User: The target is a CobQ/CobB/MinD/ParA nucleotide binding domain-containing protein from Campylobacterales: MIKILTVAHTKGGVGKSTLAWNLAHALYEDGEIVRIVDLDFQQTLYFINALSDDKTIEVLQPETIAELLDIFKNNKGYLIVDVGGFDSDINRTAMEKANKIVVPVSSSVTEVIGFQTFKDILKDIDAVSINVVLNNIHPLQKDFTDIEDVIQNENMKLLKTVVRSRKIYKDSLGFGKSVFDTTDKKAIEEMRGLKNELIN

The starting design is a 73-residue minibinder: HKKKKKKKEKIKKRLKKQRKAAFNVFKKLARRRKRYAKENPDISDKDIDEYFAKQLKKTLKFQLFMLKKIFKQ

Predicted complex (target, then binder):
């Protein structure tokens, strides 16, 4: 059973933490028990959740590897772990212990090739089940052949779901909401599709 | 007028929540800097401080974005 999904991004930022947020909410909408572990350097998801009126999903902020491992040991549902920023021992542990690692990339082959340090970390921990998702992609882009070729050569899996650039992702987040609190059918379908690819 | 009073109270409550959350974020950032320095004794304080300054700028920008949303409720 897949329970720990680590969303790992090297540059951090609201857009990439948005993916972790909406993935957690997709699971919540299915009736799953889900919690978020915020290891993002900017604490984006903690901050958003603290301002949310609902607080339907718990956000945890472990500061030590011991605290992180205790969360993993006592896990009874899904954990969505948001990892961004510095290479650190706690971030490596979160990726090492993940059942699946989710890597959002937001542009061309150059971005995939250009994060060599992140690929070195994945090799050092013998990471398995590395799942690349195209994120913040222009709504009209249809040709991904170049990206597919690069991902195959890097021994990573490119997911079929493409998360498009949509204002609703930023706007809903700004109010402490997910896309599932909106009427944007395309954003909802993208995030539901991503969730389905990752848990099946 | 009742609508205006309710809106002002909602804004005041959200500002208080944001201040508390922002303080928590900066406290944890300071603790992360200390831990990172301990884990990486070969990285200079200058290089660590440069990275953390960049992260602080991103954090403040995002908190400002959220602050502006408070007044648009």
């Amino acid at each position: 059973m897949i329970k720990i999904l680590t969303v790992a991004h090297t540059k951090g930022g609201v857009g990439k933490s948005t993916l972790a947020w909406n993935l957690a909410h997709a699971l919540y909408e299915d009736g799953e028990i889900v919690r978020i572990v915020d290891l993002d350097f900017q604490q984006t998801l903690y901050f958003i959740n603290a301002l949310s009126d609902d607080k339907t999903i718990e956000v945890l902020q472990p500061e030590t590897i011991a605290e992180l491992l205790d969360i993993f040991k006592n896990n009874k549902g899904y954990l969505i772990v948001d990892v961004g920023g510095f290479d650190s021992d706690i971030n490596r542990t979160a990726m090492e212990k993940a059942n699946k690692i989710v890597v959002p990339v937001s542009s061309s082959v150059t971005e995939v090739i250009g994060f060599q340090t992140f690929k070195d970390i994945l090799k050092d921990i013998d990471a398995v089940s590395i799942n690349v998702v195209l994120n913040n992609i222009h709504p009209l882009q249809k040709d991904f052949t170049d990206i597919e070729d690069v991902i195959q050569n890097e021994n990573m899996k490119l997911l079929k779901t493409v998360v498009r650039s949509r204002k609703i992702y930023k706007d809903s987040l700004g109010f402490g909401k997910s896309v599932f609190d909106t009427t944007d059918k395309k954003a909802i379908e993208e995030m539901r599709g991503l969730k389905n690819e990752l848990i099946n | 007028h009742k609508k205006k009073k309710k809106k002002k109270e909602k804004i005041k409550k959200r500002l208080k929540k944001q201040r508390k959350a922002a303080f928590n974020v900066f406290k944890k950032l300071a603790r992360r800097r200390k831990r990172y320095a301990k884990e990486n004794p070969d990285i200079s304080d200058k290089d660590i401080d440069e990275y953390f300054a960049k992260q602080l700028k991103k954090t403040l920008k995002f908190q400002l974005f959220m602050l502006k949303k408070i007044f648009k409720q």

What is the site like?

Reply: Two binder helices cover a hydrophobic patch around target F47, I48 and L51, and reach target loops bearing aromatic F41 and F86 and acidic D53 and E63. All structures and binding effects here are computed predictions, not measurements.

User: Each round builds on the best design so far, the baseline. Would A21F+E39R help or hurt the interaction?

Reply: Hurt, by prediction. In the baseline's first helix, A21 rests against target F47, and E39 sits near the like-charged target D89. The variant cannot be placed reliably. Phenylalanine may crowd F47, outweighing any relief of repulsion, but the two substitutions' effects cannot be separated.

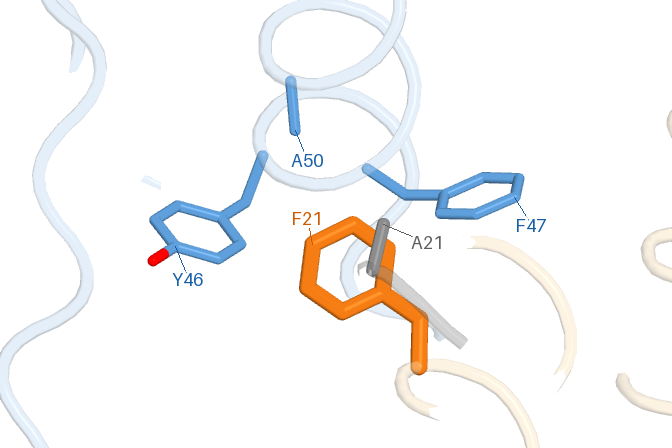
A21F near target Y46, F47 and A50, with the old side chain gray, the new one orange and target residues blue. Each close-up shows one of several predicted models, with close polar atoms joined by dashes; the description keeps to bonds found in a majority of the models.

User: Y36F: keep or toss, binding-wise?

Reply: Either. Predicted binding is about the same, so the baseline stays. Both rings reach target F86 from the first helix, suggesting the hydroxyl adds little. Hydrogen bonds appear from binder N24 and T59 to target Y46 and Q42, respectively, without evident benefit.

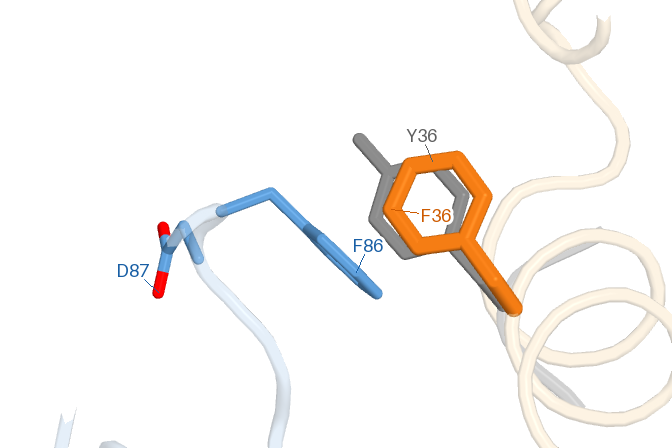
Y36F beside target F86 and D87.

User: Is binding preserved in the K17I variant?

Reply: No, it's predicted to fall. Binder K17 only grazes target A50, L51 and D53, and the variant has no dependable pose. A polar side chain may suit this edge near an aspartate better, though such faint contacts leave the cause uncertain.

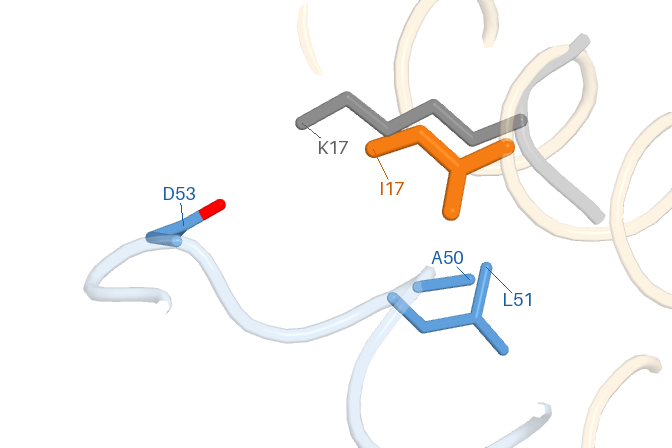
K17I laid onto the baseline's pose, near target A50, L51 and D53.

User: Would N24S+V25L help or hurt?

Reply: It's expected to hurt. Midway along the first helix, N24 touches target Y46, while V25 nestles against Y46 and F47. The variant's placement is uncertain. Serine may be too short or leucine too bulky, but neither is tested alone.

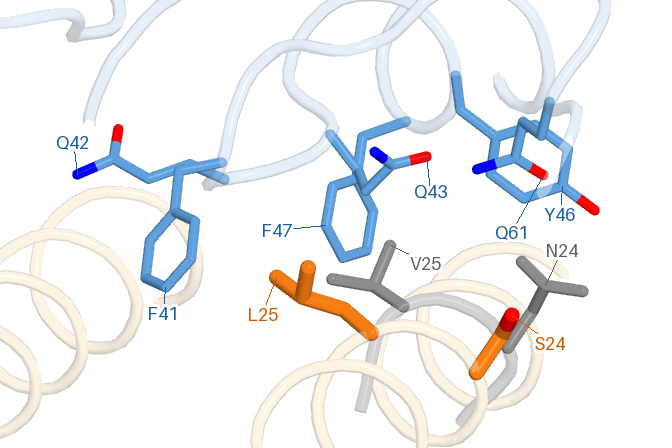
N24S+V25L with target Q43, Y46 and F47.

User: Keep or toss K28R?

Reply: Keep; predicted binding improves, making this the baseline. Binder K28 already touches target Q61 and forms a salt bridge with E63. Arginine retains both, reaches target Q43 and hydrogen-bonds to the Q61 backbone. Its broad guanidinium group, rich in donors, probably suits this polar patch, even though binder F52 loses contact with target F86.

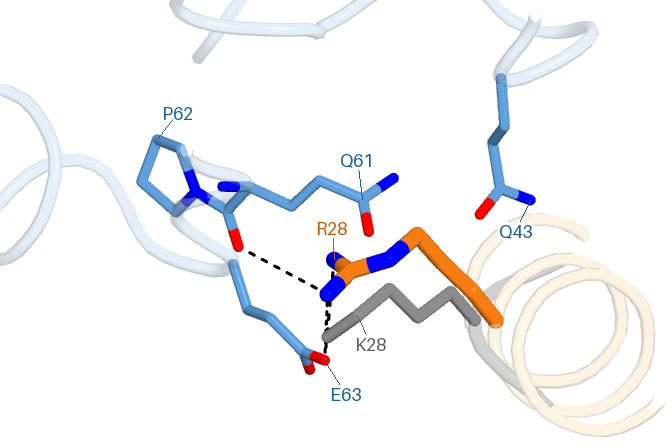
K28R among target Q43, Q61, P62 and E63.

User: Does Q18H preserve binding?

Reply: It preserves and improves it in the model, so H18 joins the baseline. Both side chains lie against target F47 and L51, and the flat ring may fit there better. Binder R14 also recovers a hydrogen bond to the target L51 backbone seen in the starting design, so the cause is not clear-cut.

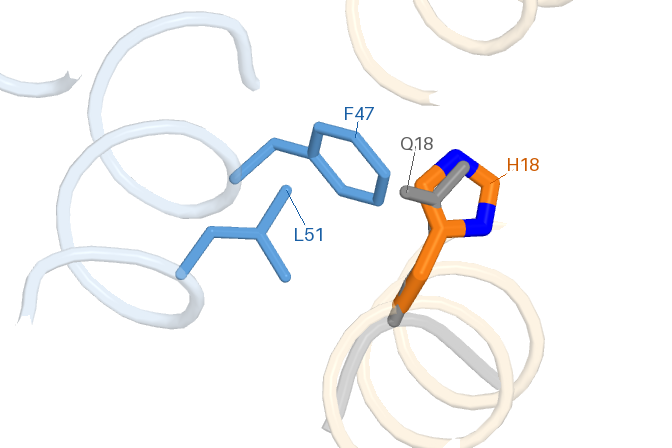
Q18H beside target F47 and L51.

User: Would K54Q help or hurt?

Reply: Neither, really, by prediction. This second-helix position makes no lasting target contact with either side chain, which probably explains the indifference. K54 stays.

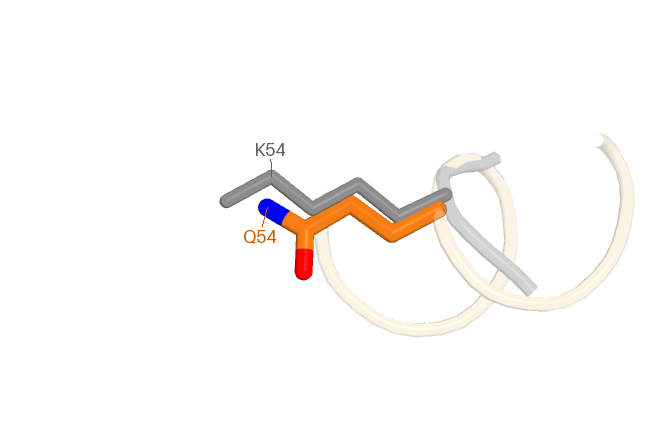
K54Q, with no target residue close enough to draw.

User: A21R+R28S+R31A+F62A: keep or toss?

Reply: Toss; computed binding worsens greatly, and no reliable pose emerges. The substitutions remove R28's contacts with target Q43 and Q61, R31's salt bridge to target E63, and F62's packing against target V14, T44, F47 and I48. They also put a long, charged residue where A21 meets target F47. Any of these could contribute.

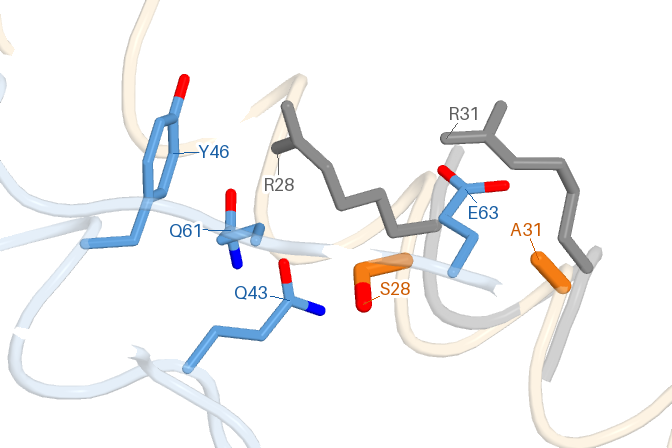
R28S+R31A from this variant, laid onto the baseline's pose near target Q43, Y46, Q61 and E63.

User: Is binding preserved with F62K?

Reply: No, the modelled binding is reduced. From the second helix, F62 fills the largely hydrophobic pocket of target V14, T44, F47 and I48. Lysine instead touches target Q42 and hydrogen-bonds to T44, apparently a poor exchange for burying a ring. Binder R14's bond to target L51 also disappears.

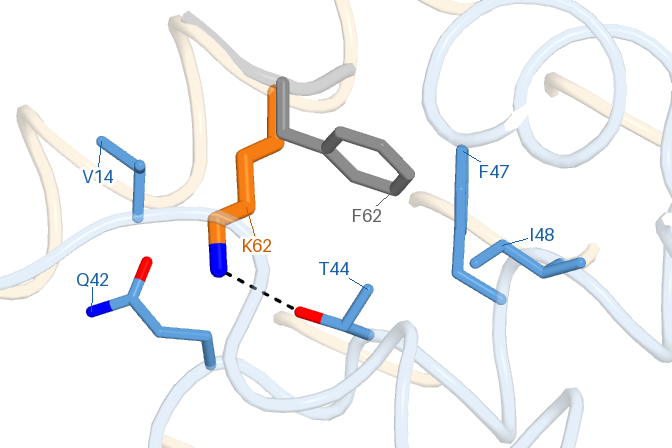
F62K among target V14, Q42, T44, F47 and I48.

User: Does Y51F help or hurt?

Reply: Neither, in the predictions, so Y51 stays. Either ring leans on target F86 from the second helix, suggesting that aromatic packing matters more here than the hydroxyl.

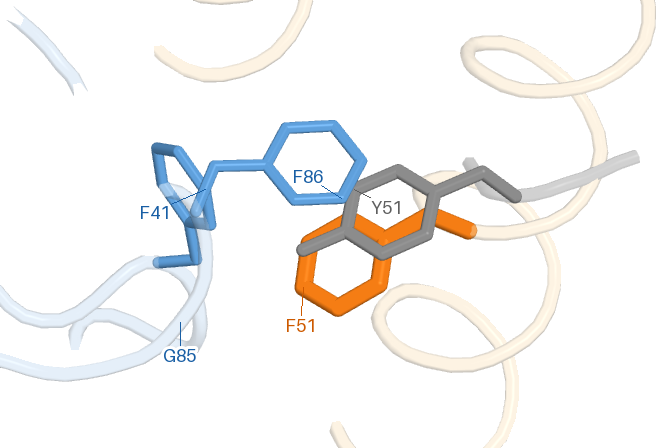
Y51F near target F41, G85 and F86.

User: R31V: keep or toss?

Reply: Either. Expected binding hardly moves, and the baseline retains R31. Valine gives up the salt bridge and merely brushes target E63, while binder R32 loses a hydrogen bond to the target F41 backbone. Both interactions appear dispensable here.

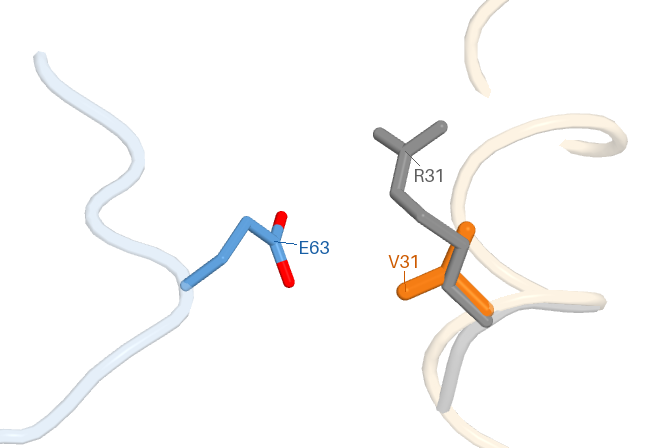
R31V beside target E63.

User: Is binding preserved in the R32Q variant?

Reply: Yes, essentially preserved, as computed; the baseline is unchanged. Binder R32 hydrogen-bonds to the backbone of target D40 and F41 and touches Q43. Glutamine instead rests against F41, and binder R28 loses its hydrogen bond to target Q61. The new packing may offset those losses.

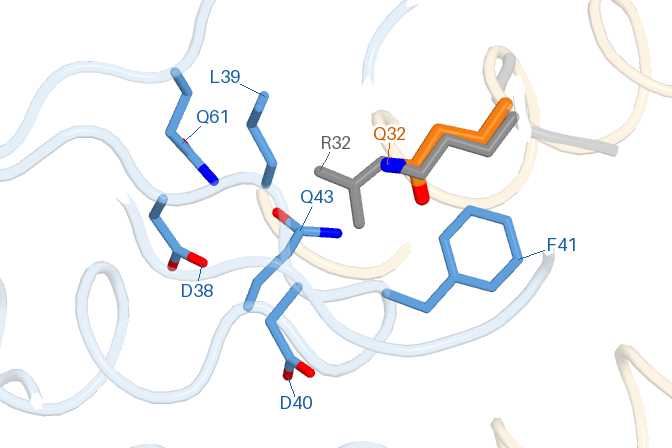
R32Q near target D40, F41, Q43 and Q61.

User: Would A22L+R31L help or hurt?

Reply: Hurt, with a large predicted loss. Binder position 22 only skims target F47 before and after, while L31 loses the salt bridge to target E63. These contacts don't explain the drop. Since R31V gives up that bridge harmlessly, added bulk at 22 is a suspect, but it is not isolated.

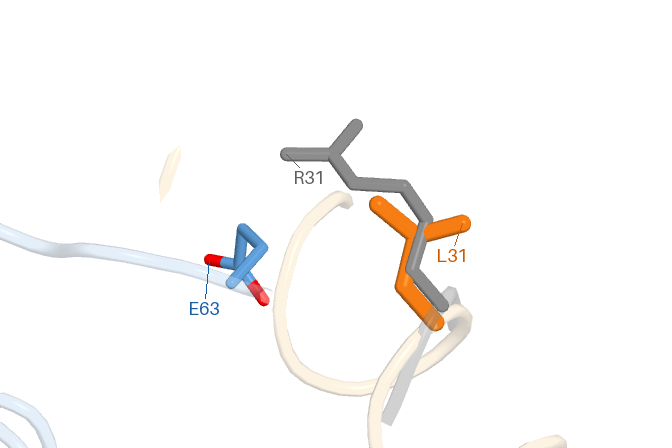
R31L from this variant, with target E63.

User: Keep or toss K17N+R32Q+F52M+T59I?

Reply: Keep; modelled binding improves, and all four enter the baseline. On the first helix, N17 stays polar but gives up a salt bridge that K17 makes to target D53 in the preceding baseline. Q32 trades backbone bonds for packing against target F41 and a hydrogen bond to Q43. On the second helix, M52 loses steady contact with target F41, while I59 settles against target Q42, which threonine scarcely reaches.

Elsewhere, binder R28 switches a hydrogen bond from target Q61 to the P62 backbone, binder E39 meets target S88, and binder R14 loses its bond to target L51. R32Q alone is neutral, so the gain presumably needs one or more of the others.

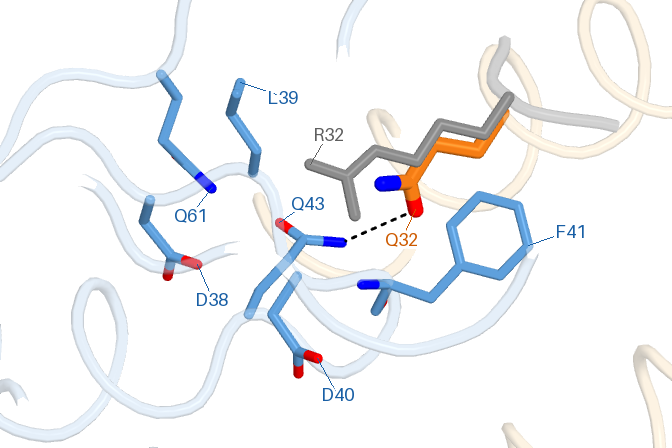
R32Q from this variant, near target D40, F41, Q43 and Q61.

User: Is binding preserved with K10L+K13R?

Reply: Preserved and improved, by prediction, so both carry forward. Early in the first helix, position 10 stays at the fringe of target D53. R13 forms a salt bridge with that aspartate, whereas K13 has no steady partner. Binder R14 gains contact with target F175, and binder F62 and M66 with target L173, while contacts with target G174 and S88 fade. The bridge is a plausible contributor, though neither substitution is tested separately.

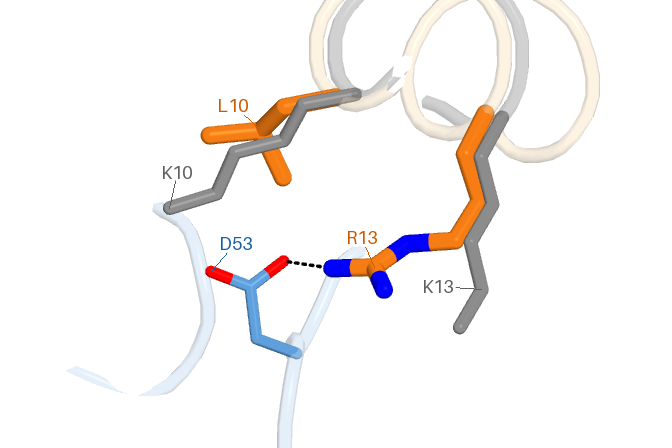
K10L+K13R near target D53.

User: Would Y36F help or hurt on this baseline?

Reply: Neither, really, according to the model. Both rings again meet target F86, so the hydroxyl still seems optional. Y36 stays.

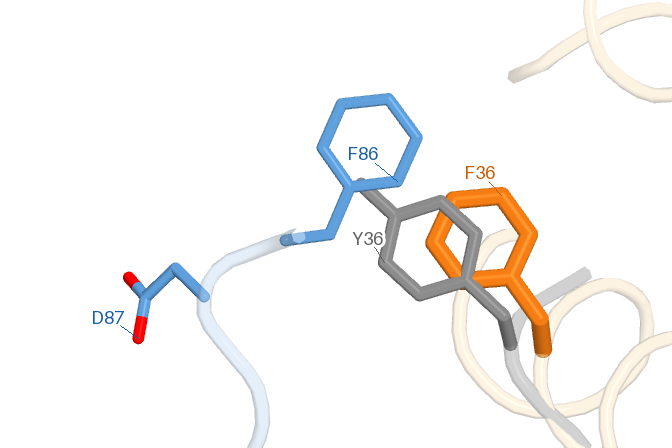
Y36F with target F86 and D87.

User: Which design comes out best overall?

Reply: The one carrying K10L+K13R+K17N+Q18H+K28R+R32Q+F52M+T59I. Its predicted binding is far better than the starting design's, and its interface is modelled with confidence.

Its sequence is: HKKKKKKKELIKRRLKNHRKAAFNVFKRLARQRKRYAKENPDISDKDIDEYMAKQLKKILKFQLFMLKKIFKQ

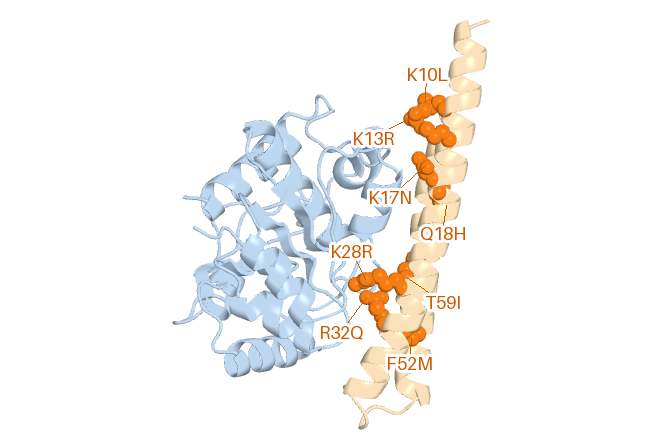
The whole final complex, with the target pale blue, the binder pale orange and side chains that differ from the start as orange spheres.

User: What does this target want from a binder?

Reply: The predictions favor close packing around target F47, supplied by binder H18, A21, V25, F62 and M66. Single substitutions support histidine over glutamine at 18 and phenylalanine over lysine at 62. Binder L29, Y36 and Y51 cover target F41 and F86, with M52 also touching F41 in the final model. Tyrosine or phenylalanine serves at 36 and 51.

Around that core, they favor arginine at 28 for the target's Q61 to E63 loop and, less certainly, arginine at 13 for target D53. Binder positions 31, 32 and 54 can each lose their positive charge with little predicted effect.

They disfavor lysine at 62 and isoleucine at 17. Larger side chains at 21, 22 and 25, all near target F47, also look risky, although that warning rests only on combined substitutions.